# Minibinder design against a DUF5615 family PIN-like protein

The target was a DUF5615 family PIN-like protein from Pseudomonadota, and the sequence used may be just one domain of it. Its binding site combined a helical stretch with nearby strands and loops, presenting arginines, acidic residues and exposed hydrophobic side chains.

Target sequence: MKPPLLVNENFPAPALKRLRAAGFDVVAVTENMPGASDRVVLERARELGRWLVTFDRDYGELVFLHELQPPPAIVFIRQAPVPPDAPAEWLTSLLSDPALQAGYFITLGSKTIRRRALPQVA

Starting minibinder, 94 residues: HLTRKKIHLNGFLGHLKDEYEAIVNDFKISDKFSIPSLEYVIDAVKKAKKWTRLIFELRGELLTEKQKKTLNEYMKNLKEMEKILKEKVKEKKQ

Modelled complex:
Amino acid sequence: MKPPLLVNENFPAPALKRLRAAGFDVVAVTENMPGASDRVVLERARELGRWLVTFDRDYGELVFLHELQPPPAIVFIRQAPVPPDAPAEWLTSLLSDPALQAGYFITLGSKTIRRRALPQVA
Amino acid sequence: HLTRKKIHLNGFLGHLKDEYEAIVNDFKISDKFSIPSLEYVIDAVKKAKKWTRLIFELRGELLTEKQKKTLNEYMKNLKEMEKILKEKVKEKKQ
Repeated sequence: MKPPLLVNENFPAPALKRLRAAGFDVVAVTENMPGASDRVVLERARELGRWLVTFDRDYGELVFLHELQPPPAIVFIRQAPVPPDAPAEWLTSLLSDPALQAGYFITLGSKTIRRRALPQVA
Repeated sequence: HLTRKKIHLNGFLGHLKDEYEAIVNDFKISDKFSIPSLEYVIDAVKKAKKWTRLIFELRGELLTEKQKKTLNEYMKNLKEMEKILKEKVKEKKQ
């Protein structure tokens, strides 16, 4: 699948270029919202219906503890982006899984994928 | 309203447990890690400690005694892992 993505500010430029070349629809915080807080980034991803992709651990705190409304999914990449274009391959591989669904906080590690249902706010 | 807070608490406890287990796995193989990889794990430890404290501060009244015991164990182990990981960074910088 190729959900529309929003990548946060520290997402590597080589990976962004590679994702777009692969046909993903990607909005980048560095291009559209430089310096935006985590709360603003989260809210914008939700408003645009985009899957939020981040290396930042704070987004789980925002949605689970502080009860902010989540976007359709959050992908937390739990490994360092080395080489800088590697996240494009990791995301392409993750998103190719036909069992993957919206509605999850997804932790993408080097050898594991963990899924935890995002809380629903009525 | 309390039902929603309990649902969010249970989700966050699960989120913390997921990160804690990932930290433990990283720690077990951390002798192989470069300095940037060690610093990454140290950052994860600092965040997990923060989350543990926040749960007690903001949702402590909803925790069972078993949950409190688990969280206290997490804090003890995270502090020890942080100390050891920082020592590994110092050793590699020599």

All structures and binding outcomes here were predicted from models of the target–binder complex, not measured. Each design introduced substitutions into the parent, the best design up to that point, and was compared with it.

## 1. Binder positions 26 and 44

With proline in place of Asp26 and glutamine in place of Ala44, the design ranked far worse. In the parent, Asp26 on helix 1 formed a salt bridge with target Arg78, and Ala44 on helix 2 lay against target Arg57. The new complex could not be modelled with confidence, so its contacts were unknown. Proline removes the charge and tends to disrupt helices, while glutamine needs more room than alanine, so either could have contributed.

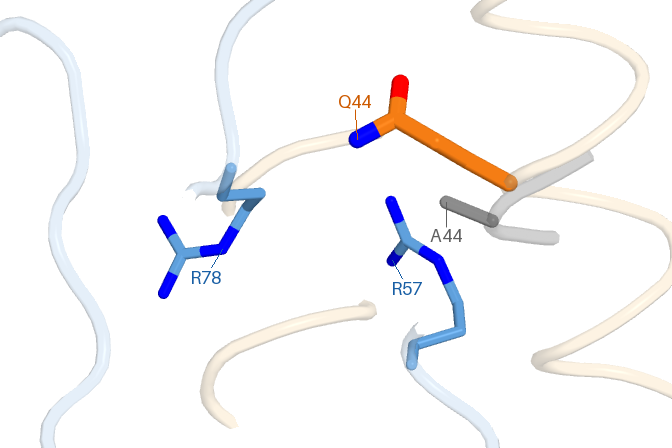
Glutamine in place of binder Ala44 near target Arg57 and Arg78, with the old side chain in gray, the new one in orange and target residues in blue. Each close-up shows one of several predicted models, with close polar atoms joined by dashes; a bond that most other predictions lack is treated as absent in the text.

## 2. Binder position 19

Methionine in place of Glu19 weakened the modelled interaction. The helix 1 glutamate had formed salt bridges with target Arg57 and Arg78 and packed against both. Methionine kept only the packing against Arg57, and binder Arg59 also lost its packing against target Leu65. A nonpolar side chain was probably a poor match for these polar surroundings.

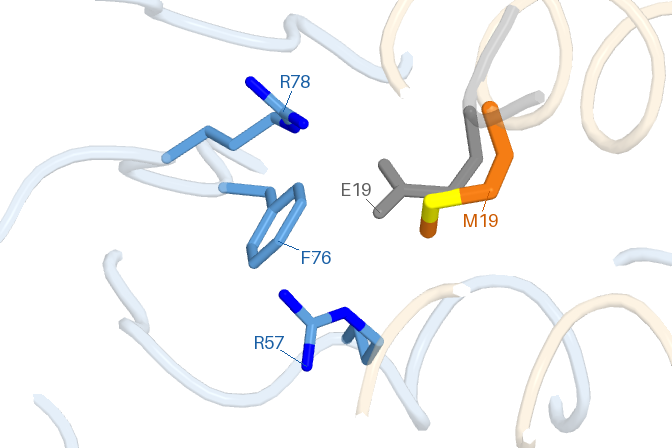
Methionine in place of binder Glu19, with target Arg57, Phe76 and Arg78.

## 3. Binder positions 47 and 58

Threonine in place of Lys47, together with lysine in place of Leu58, was predicted to stabilize the complex. Both sat on helix 2. Thr47 still touched target Arg57 but gave up the salt bridge to target Asp58, and binder Lys58 did not hold the leucine's contact with target Leu65. These losses did not explain the gain, and neither substitution could be credited alone. This design became the parent.

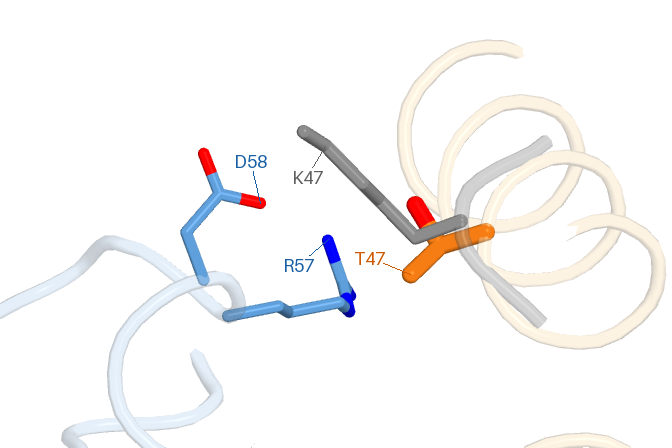
Threonine in place of binder Lys47, with target Arg57 and Asp58.

## 4. Binder positions 4 and 44

Computed binding fell sharply with methionine in place of Arg4 and valine in place of Ala44. On helix 1, Arg4 had paired with target Glu67 and rested on target Val121, whereas methionine only grazed Val121. Valine pressed against target Arg57, which alanine had only brushed in this parent. Arg57 in turn lost its salt bridge with binder Glu19 and its packing with binder Tyr40. Crowding by the branched valine was a plausible cause, though the substitutions were not separated.

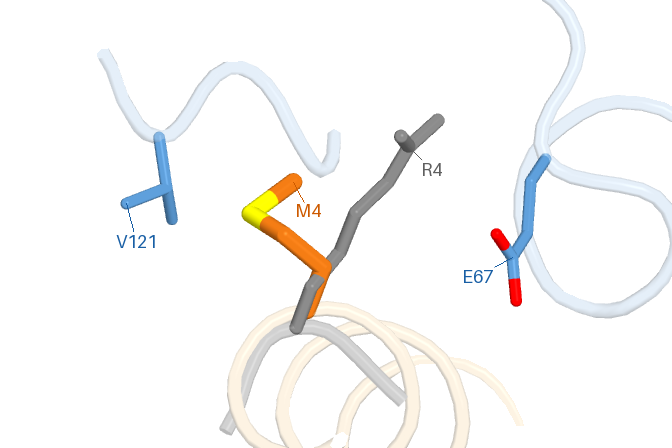
Methionine in place of binder Arg4, with target Glu67 and Val121.

## 5. Binder positions 12 and 54

A design with tryptophan in place of Phe12 and tyrosine in place of Leu54 was predicted to destabilize the complex greatly. Trp12 on helix 1 kept contact with target Phe64 and Leu65 but not Glu61. Tyr54 on helix 2 lay against Glu61 instead of Leu65, and binder Arg59 lost its hydrogen bond to the Leu65 backbone. Together, the larger side chains may have spoiled the fit around this target helix.

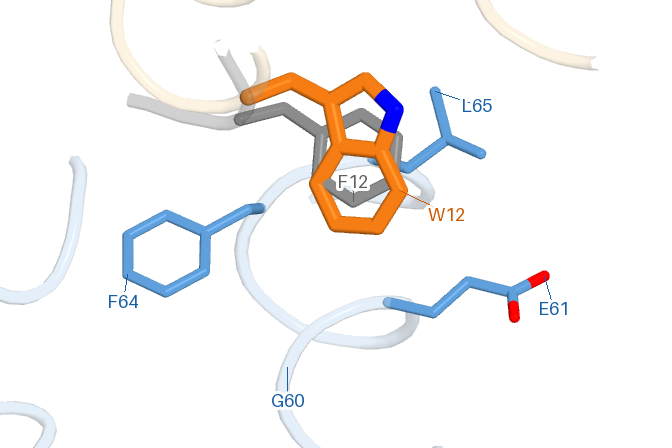
Tryptophan in place of binder Phe12, with target Gly60, Glu61, Phe64 and Leu65.

## 6. Binder position 8

Tyrosine in place of His8 strengthened the modelled interaction. This helix 1 position kept its contacts with target Glu67 and Pro119 and now reached target Phe64 as well. Elsewhere, binder Lys5 gained a salt bridge to Glu67, and binder Lys58 settled against target Leu65. The larger aromatic ring probably covered the hydrophobic surface between Phe64 and Pro119 more fully. The substitution was carried into the new parent.

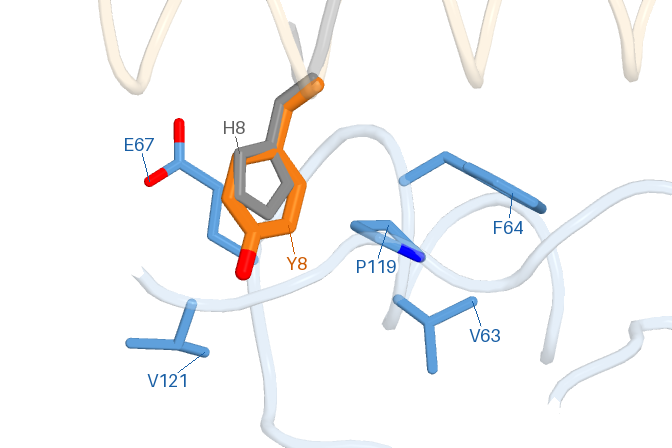
Tyrosine in place of binder His8, with target Val63, Phe64, Glu67, Pro119 and Val121.

## 7. Binder position 29

Leucine in place of Ile29 left computed binding essentially unchanged. Either side chain, on helix 1, made only glancing contact with target Lys111, as might be expected for similar residues at the rim of an interface. A salt bridge between binder Lys50 and target Asp58 disappeared without evident cost. The parent was retained.

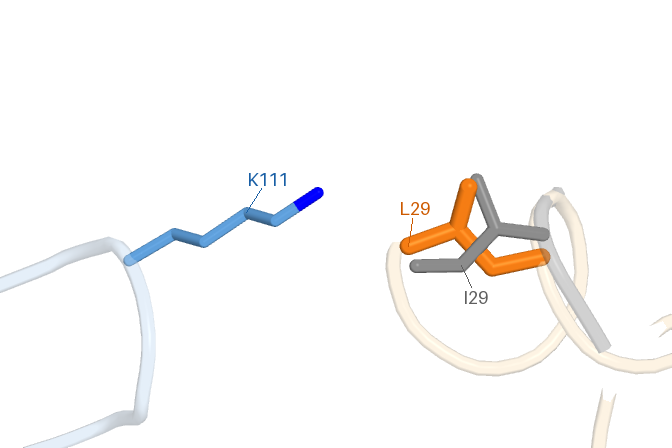
Leucine in place of binder Ile29, with target Lys111.

## 8. Binder position 44

With glutamate in place of Ala44, computed binding went down. Alanine had only skimmed target Arg57 and Arg78, and glutamate formed a new salt bridge with Arg78. However, binder Glu19 lost its salt bridges to both arginines and its packing against Arg78. The longer side chain apparently intruded on an existing network and cost more than it added.

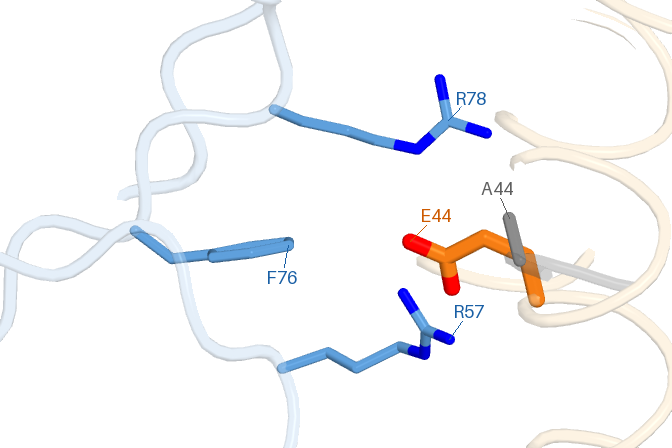
Glutamate in place of binder Ala44, with target Arg57, Phe76 and Arg78.

## 9. Binder positions 40 and 54

The design carrying methionine in place of Tyr40 and arginine in place of Leu54 ranked worse. Tyr40 on helix 2 had packed against target Arg57, Arg78 and Gln79, hydrogen bonding to Arg57 and the Gln79 backbone. Methionine retained only the packing with Arg78 and Gln79. Arg54, like the earlier tyrosine, left target Leu65 for Glu61, here forming a salt bridge. The lost hydrogen bonds, the lost hydrophobic contact or both could have been responsible.

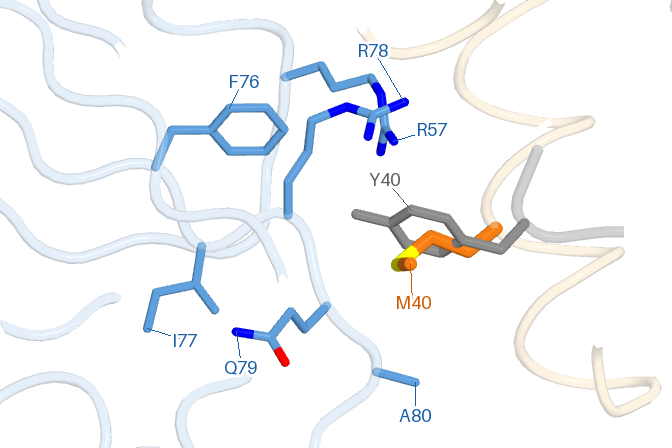
Methionine in place of binder Tyr40, with target residues including Arg57, Arg78 and Gln79.

## 10. Binder position 18

Tyrosine in place of Asp18 ranked about level with the parent and was not kept. The helix 1 aspartate had touched target Arg114 and formed a salt bridge with target Arg116. Tyrosine lay against both strand arginines and hydrogen bonded to Arg116. Aromatic rings pair well with arginine, which may have offset the missing charge.

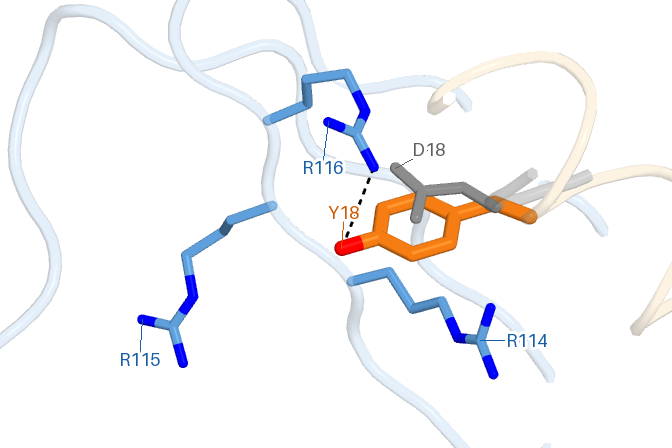
Tyrosine in place of binder Asp18, with target Arg114, Arg115 and Arg116.

## 11. Binder position 4

The modelled interaction held steady with tyrosine in place of Arg4. A salt bridge to target Glu67 was exchanged for packing against target Val121, and the parent stayed as it was. The arginine thus seemed dispensable, which pointed indirectly to Val44 as the larger problem in design 4.

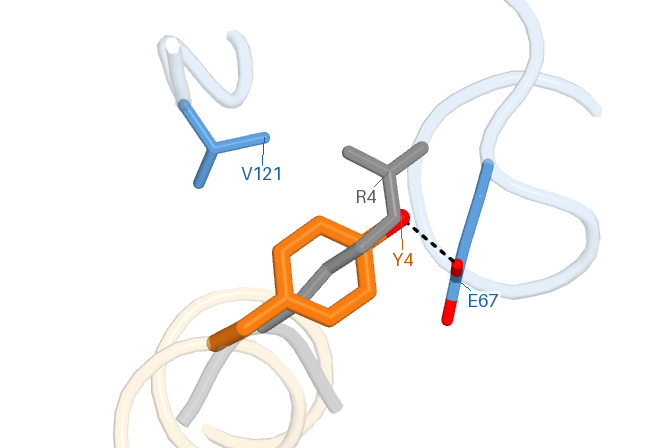
Tyrosine in place of binder Arg4, with target Glu67 and Val121.

## 12. Binder positions 21 and 26

Threonine in place of Glu21, combined with tyrosine in place of Asp26, made the modelled interaction much weaker. These helix 1 acids had formed salt bridges with target Arg114 and Arg78, respectively. Threonine made no lasting contact and tyrosine scarcely reached Arg78, which also lost its packing with binder Glu19 and Tyr40. Removing both charges from an arginine-rich face probably hurt, although each one's share was unknown.

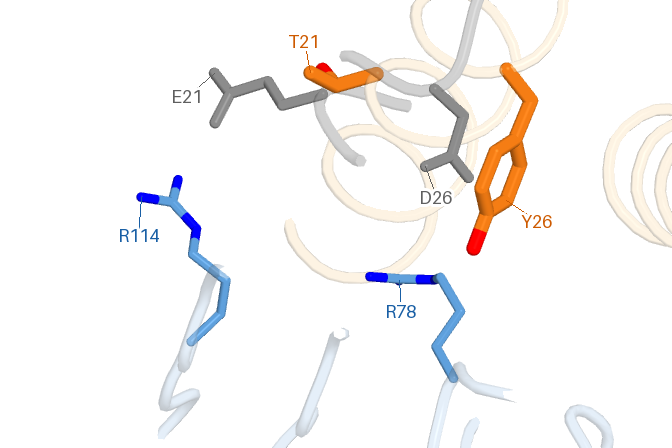
Tyrosine in place of binder Asp26 and threonine in place of binder Glu21, with target Arg78 and Arg114.

## 13. Binder position 44

Glutamine in place of Ala44, this time alone, sent computed binding far down. It packed against target Arg57 and Arg78 more closely than alanine had, but Arg57 lost its salt bridge with binder Glu19 and both its hydrogen bond and packing with binder Tyr40. Valine, glutamate and glutamine had each been accompanied by loss of the Glu19–Arg57 pair, suggesting little spare room here. Glutamine might therefore have accounted for much of the drop in design 1.

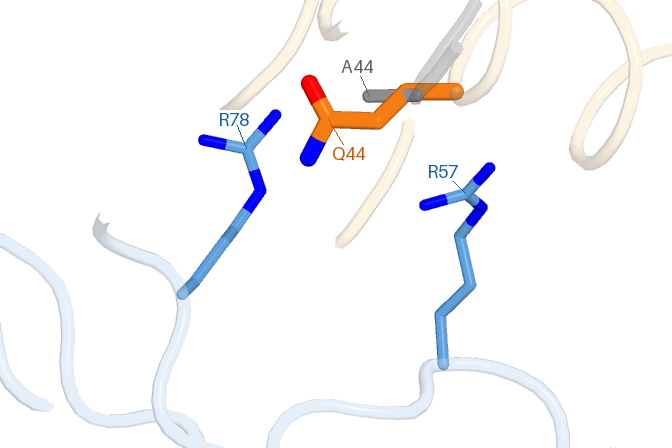
Glutamine in place of binder Ala44, with target Arg57 and Arg78.

## 14. Binder positions 19 and 59

With glutamine in place of Glu19 and tyrosine in place of Arg59, predicted stability was about the same. Gln19 traded the salt bridges with target Arg57 and Arg78 for contact with target Phe76 and a hydrogen bond to target Thr107. On helix 2, Tyr59 only brushed the target, but binder Lys58 took over the arginine's hydrogen bond to the target Leu65 backbone and its salt bridge to target Glu67.

Binder Lys5 and Lys50 lost salt bridges, and binder Phe12 lost contact with target Glu61. The replacement contacts may have balanced these losses, with glutamine finding a polar partner where methionine had not. Neither substitution was kept.

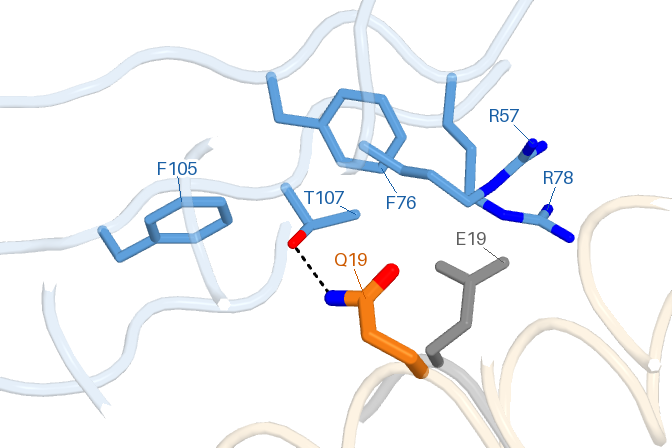
Glutamine in place of binder Glu19, with target Arg57, Phe76, Arg78, Phe105 and Thr107.

## 15. Binder position 59

Methionine in place of Arg59 had no clear effect on computed binding and was not carried forward. It preserved packing against target Leu65, but lost the hydrogen bond to that residue's backbone and the salt bridge to target Glu67. Those polar contacts apparently added little, perhaps because they competed with water.

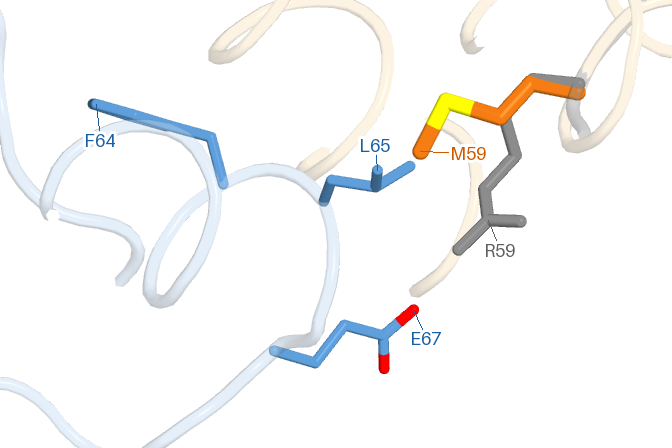
Methionine in place of binder Arg59, with target Phe64, Leu65 and Glu67.

## 16. Binder position 15

Methionine in place of His15 ranked much like the parent, which was retained. Both residues, on helix 1, lay against target Gly60, Phe64 and Phe105, suggesting that covering this surface mattered more than histidine's polar ring. Binder Glu19 gained packing with target Arg57, while binder Tyr40 and Arg59 lost some of theirs.

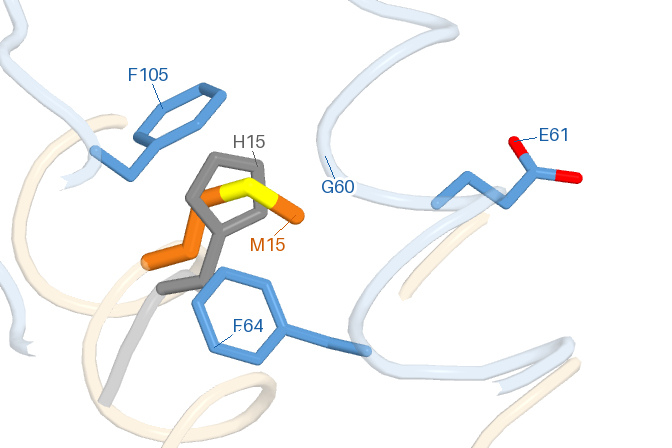
Methionine in place of binder His15, with target Gly60, Glu61, Phe64 and Phe105.

## 17. Binder position 22

Computed binding went up with leucine in place of Ala22. From helix 1, alanine had reached only target Arg78, whereas leucine touched both Arg78 and Arg114. Arginine's aliphatic stem offers nonpolar surface, and leucine probably filled space between the two side chains. The gain came despite a lost hydrogen bond between binder Trp51 and target Glu61. This design became the parent.

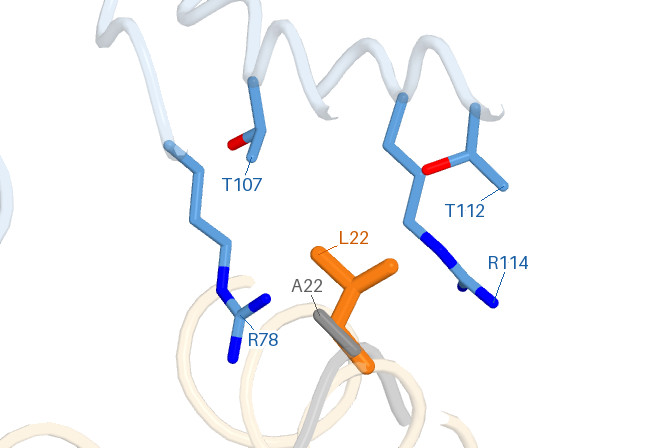
Leucine in place of binder Ala22, with target Arg78, Thr107, Thr112 and Arg114.

## 18. Binder positions 12 and 15

Methionine in place of Phe12, along with valine in place of His15, left the modelled interaction about as strong as before. Met12 still covered target Phe64 and Leu65 but lost Glu61, with which binder Trp51 gained packing and a hydrogen bond. Val15 kept target Phe64 and Phe105 and exchanged Gly60 for Arg116. Binder Arg4, Glu19 and Glu21 each lost some packing. Continued coverage of the hydrophobic patch may explain the tolerance, and the parent was unchanged.

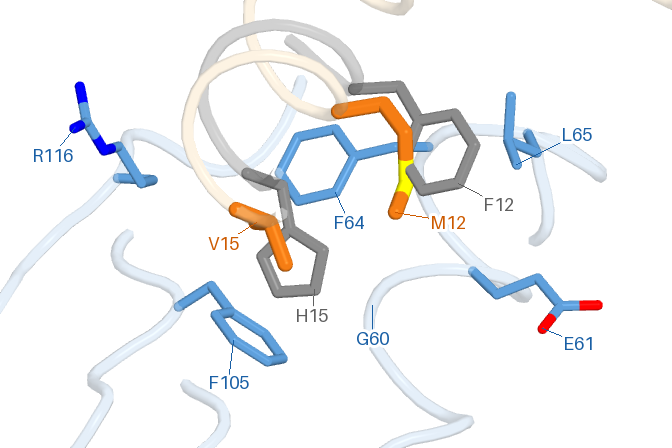
Methionine in place of binder Phe12 and valine in place of binder His15, with target residues including Phe64, Leu65, Phe105 and Arg116.

## 19. Binder position 18

Asparagine in place of Asp18 was predicted to destabilize the complex. In this parent, aspartate formed salt bridges with target Arg114 and Arg116. Asparagine touched and hydrogen bonded to Arg114 only. Binder Glu21 also lost its packing against Arg114, although binder Trp51 regained its hydrogen bond to target Glu61. Since uncharged tyrosine had been tolerated earlier, the likely problem was losing Arg116 with nothing to compensate.

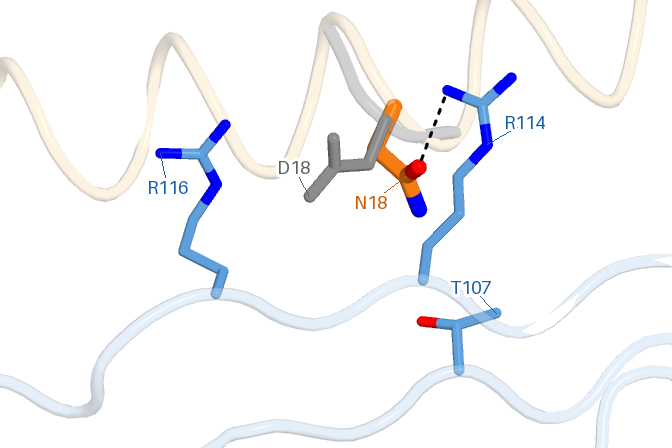
Asparagine in place of binder Asp18, with target Thr107, Arg114 and Arg116.

## The best design

Design 17 was best overall, ranking far better than the start and with a confidently predicted interface. It carried tyrosine in place of His8, leucine in place of Ala22, threonine in place of Lys47 and lysine in place of Leu58.

Final sequence: HLTRKKIYLNGFLGHLKDEYELIVNDFKISDKFSIPSLEYVIDAVKTAKKWTRLIFEKRGELLTEKQKKTLNEYMKNLKEMEKILKEKVKEKKQ

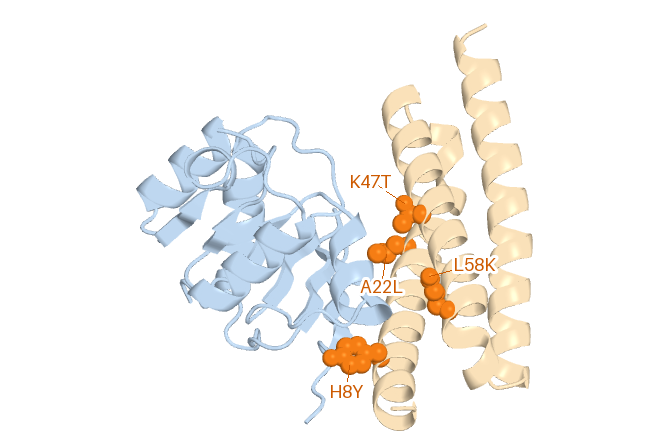
The final complex, with the target in pale blue, the binder in pale orange and side chains that differ from the start as orange spheres.

## What the predictions favored for this target

On the target's hydrophobic patch around Phe64, Leu65, Phe105 and Pro119, the predictions favored coverage by binder positions 8, 12, 15 and 54. Tyrosine was preferred over histidine at 8, while 12 and 15 accepted some other nonpolar residues. Both designs that replaced Leu54 with a larger, more polar residue ranked lower, though each carried a second substitution.

Against target Arg57, Arg78, Arg114 and Arg116, the predictions favored acids at binder positions 18, 19, 21 and 26, leucine at 22 and a hydrogen-bonding tyrosine at 40. Support for 21, 26 and 40 came only from paired substitutions. Neutral residues were tolerated at 18 and 19 when they made replacement polar contacts. Binder positions 4, 29 and 59 appeared permissive.

The clearest thing to avoid was a side chain larger than alanine at binder position 44. The predictions also disfavored methionine at 19, asparagine at 18, enlarging 12 and 54 together, and removing the acids at 21 and 26 together.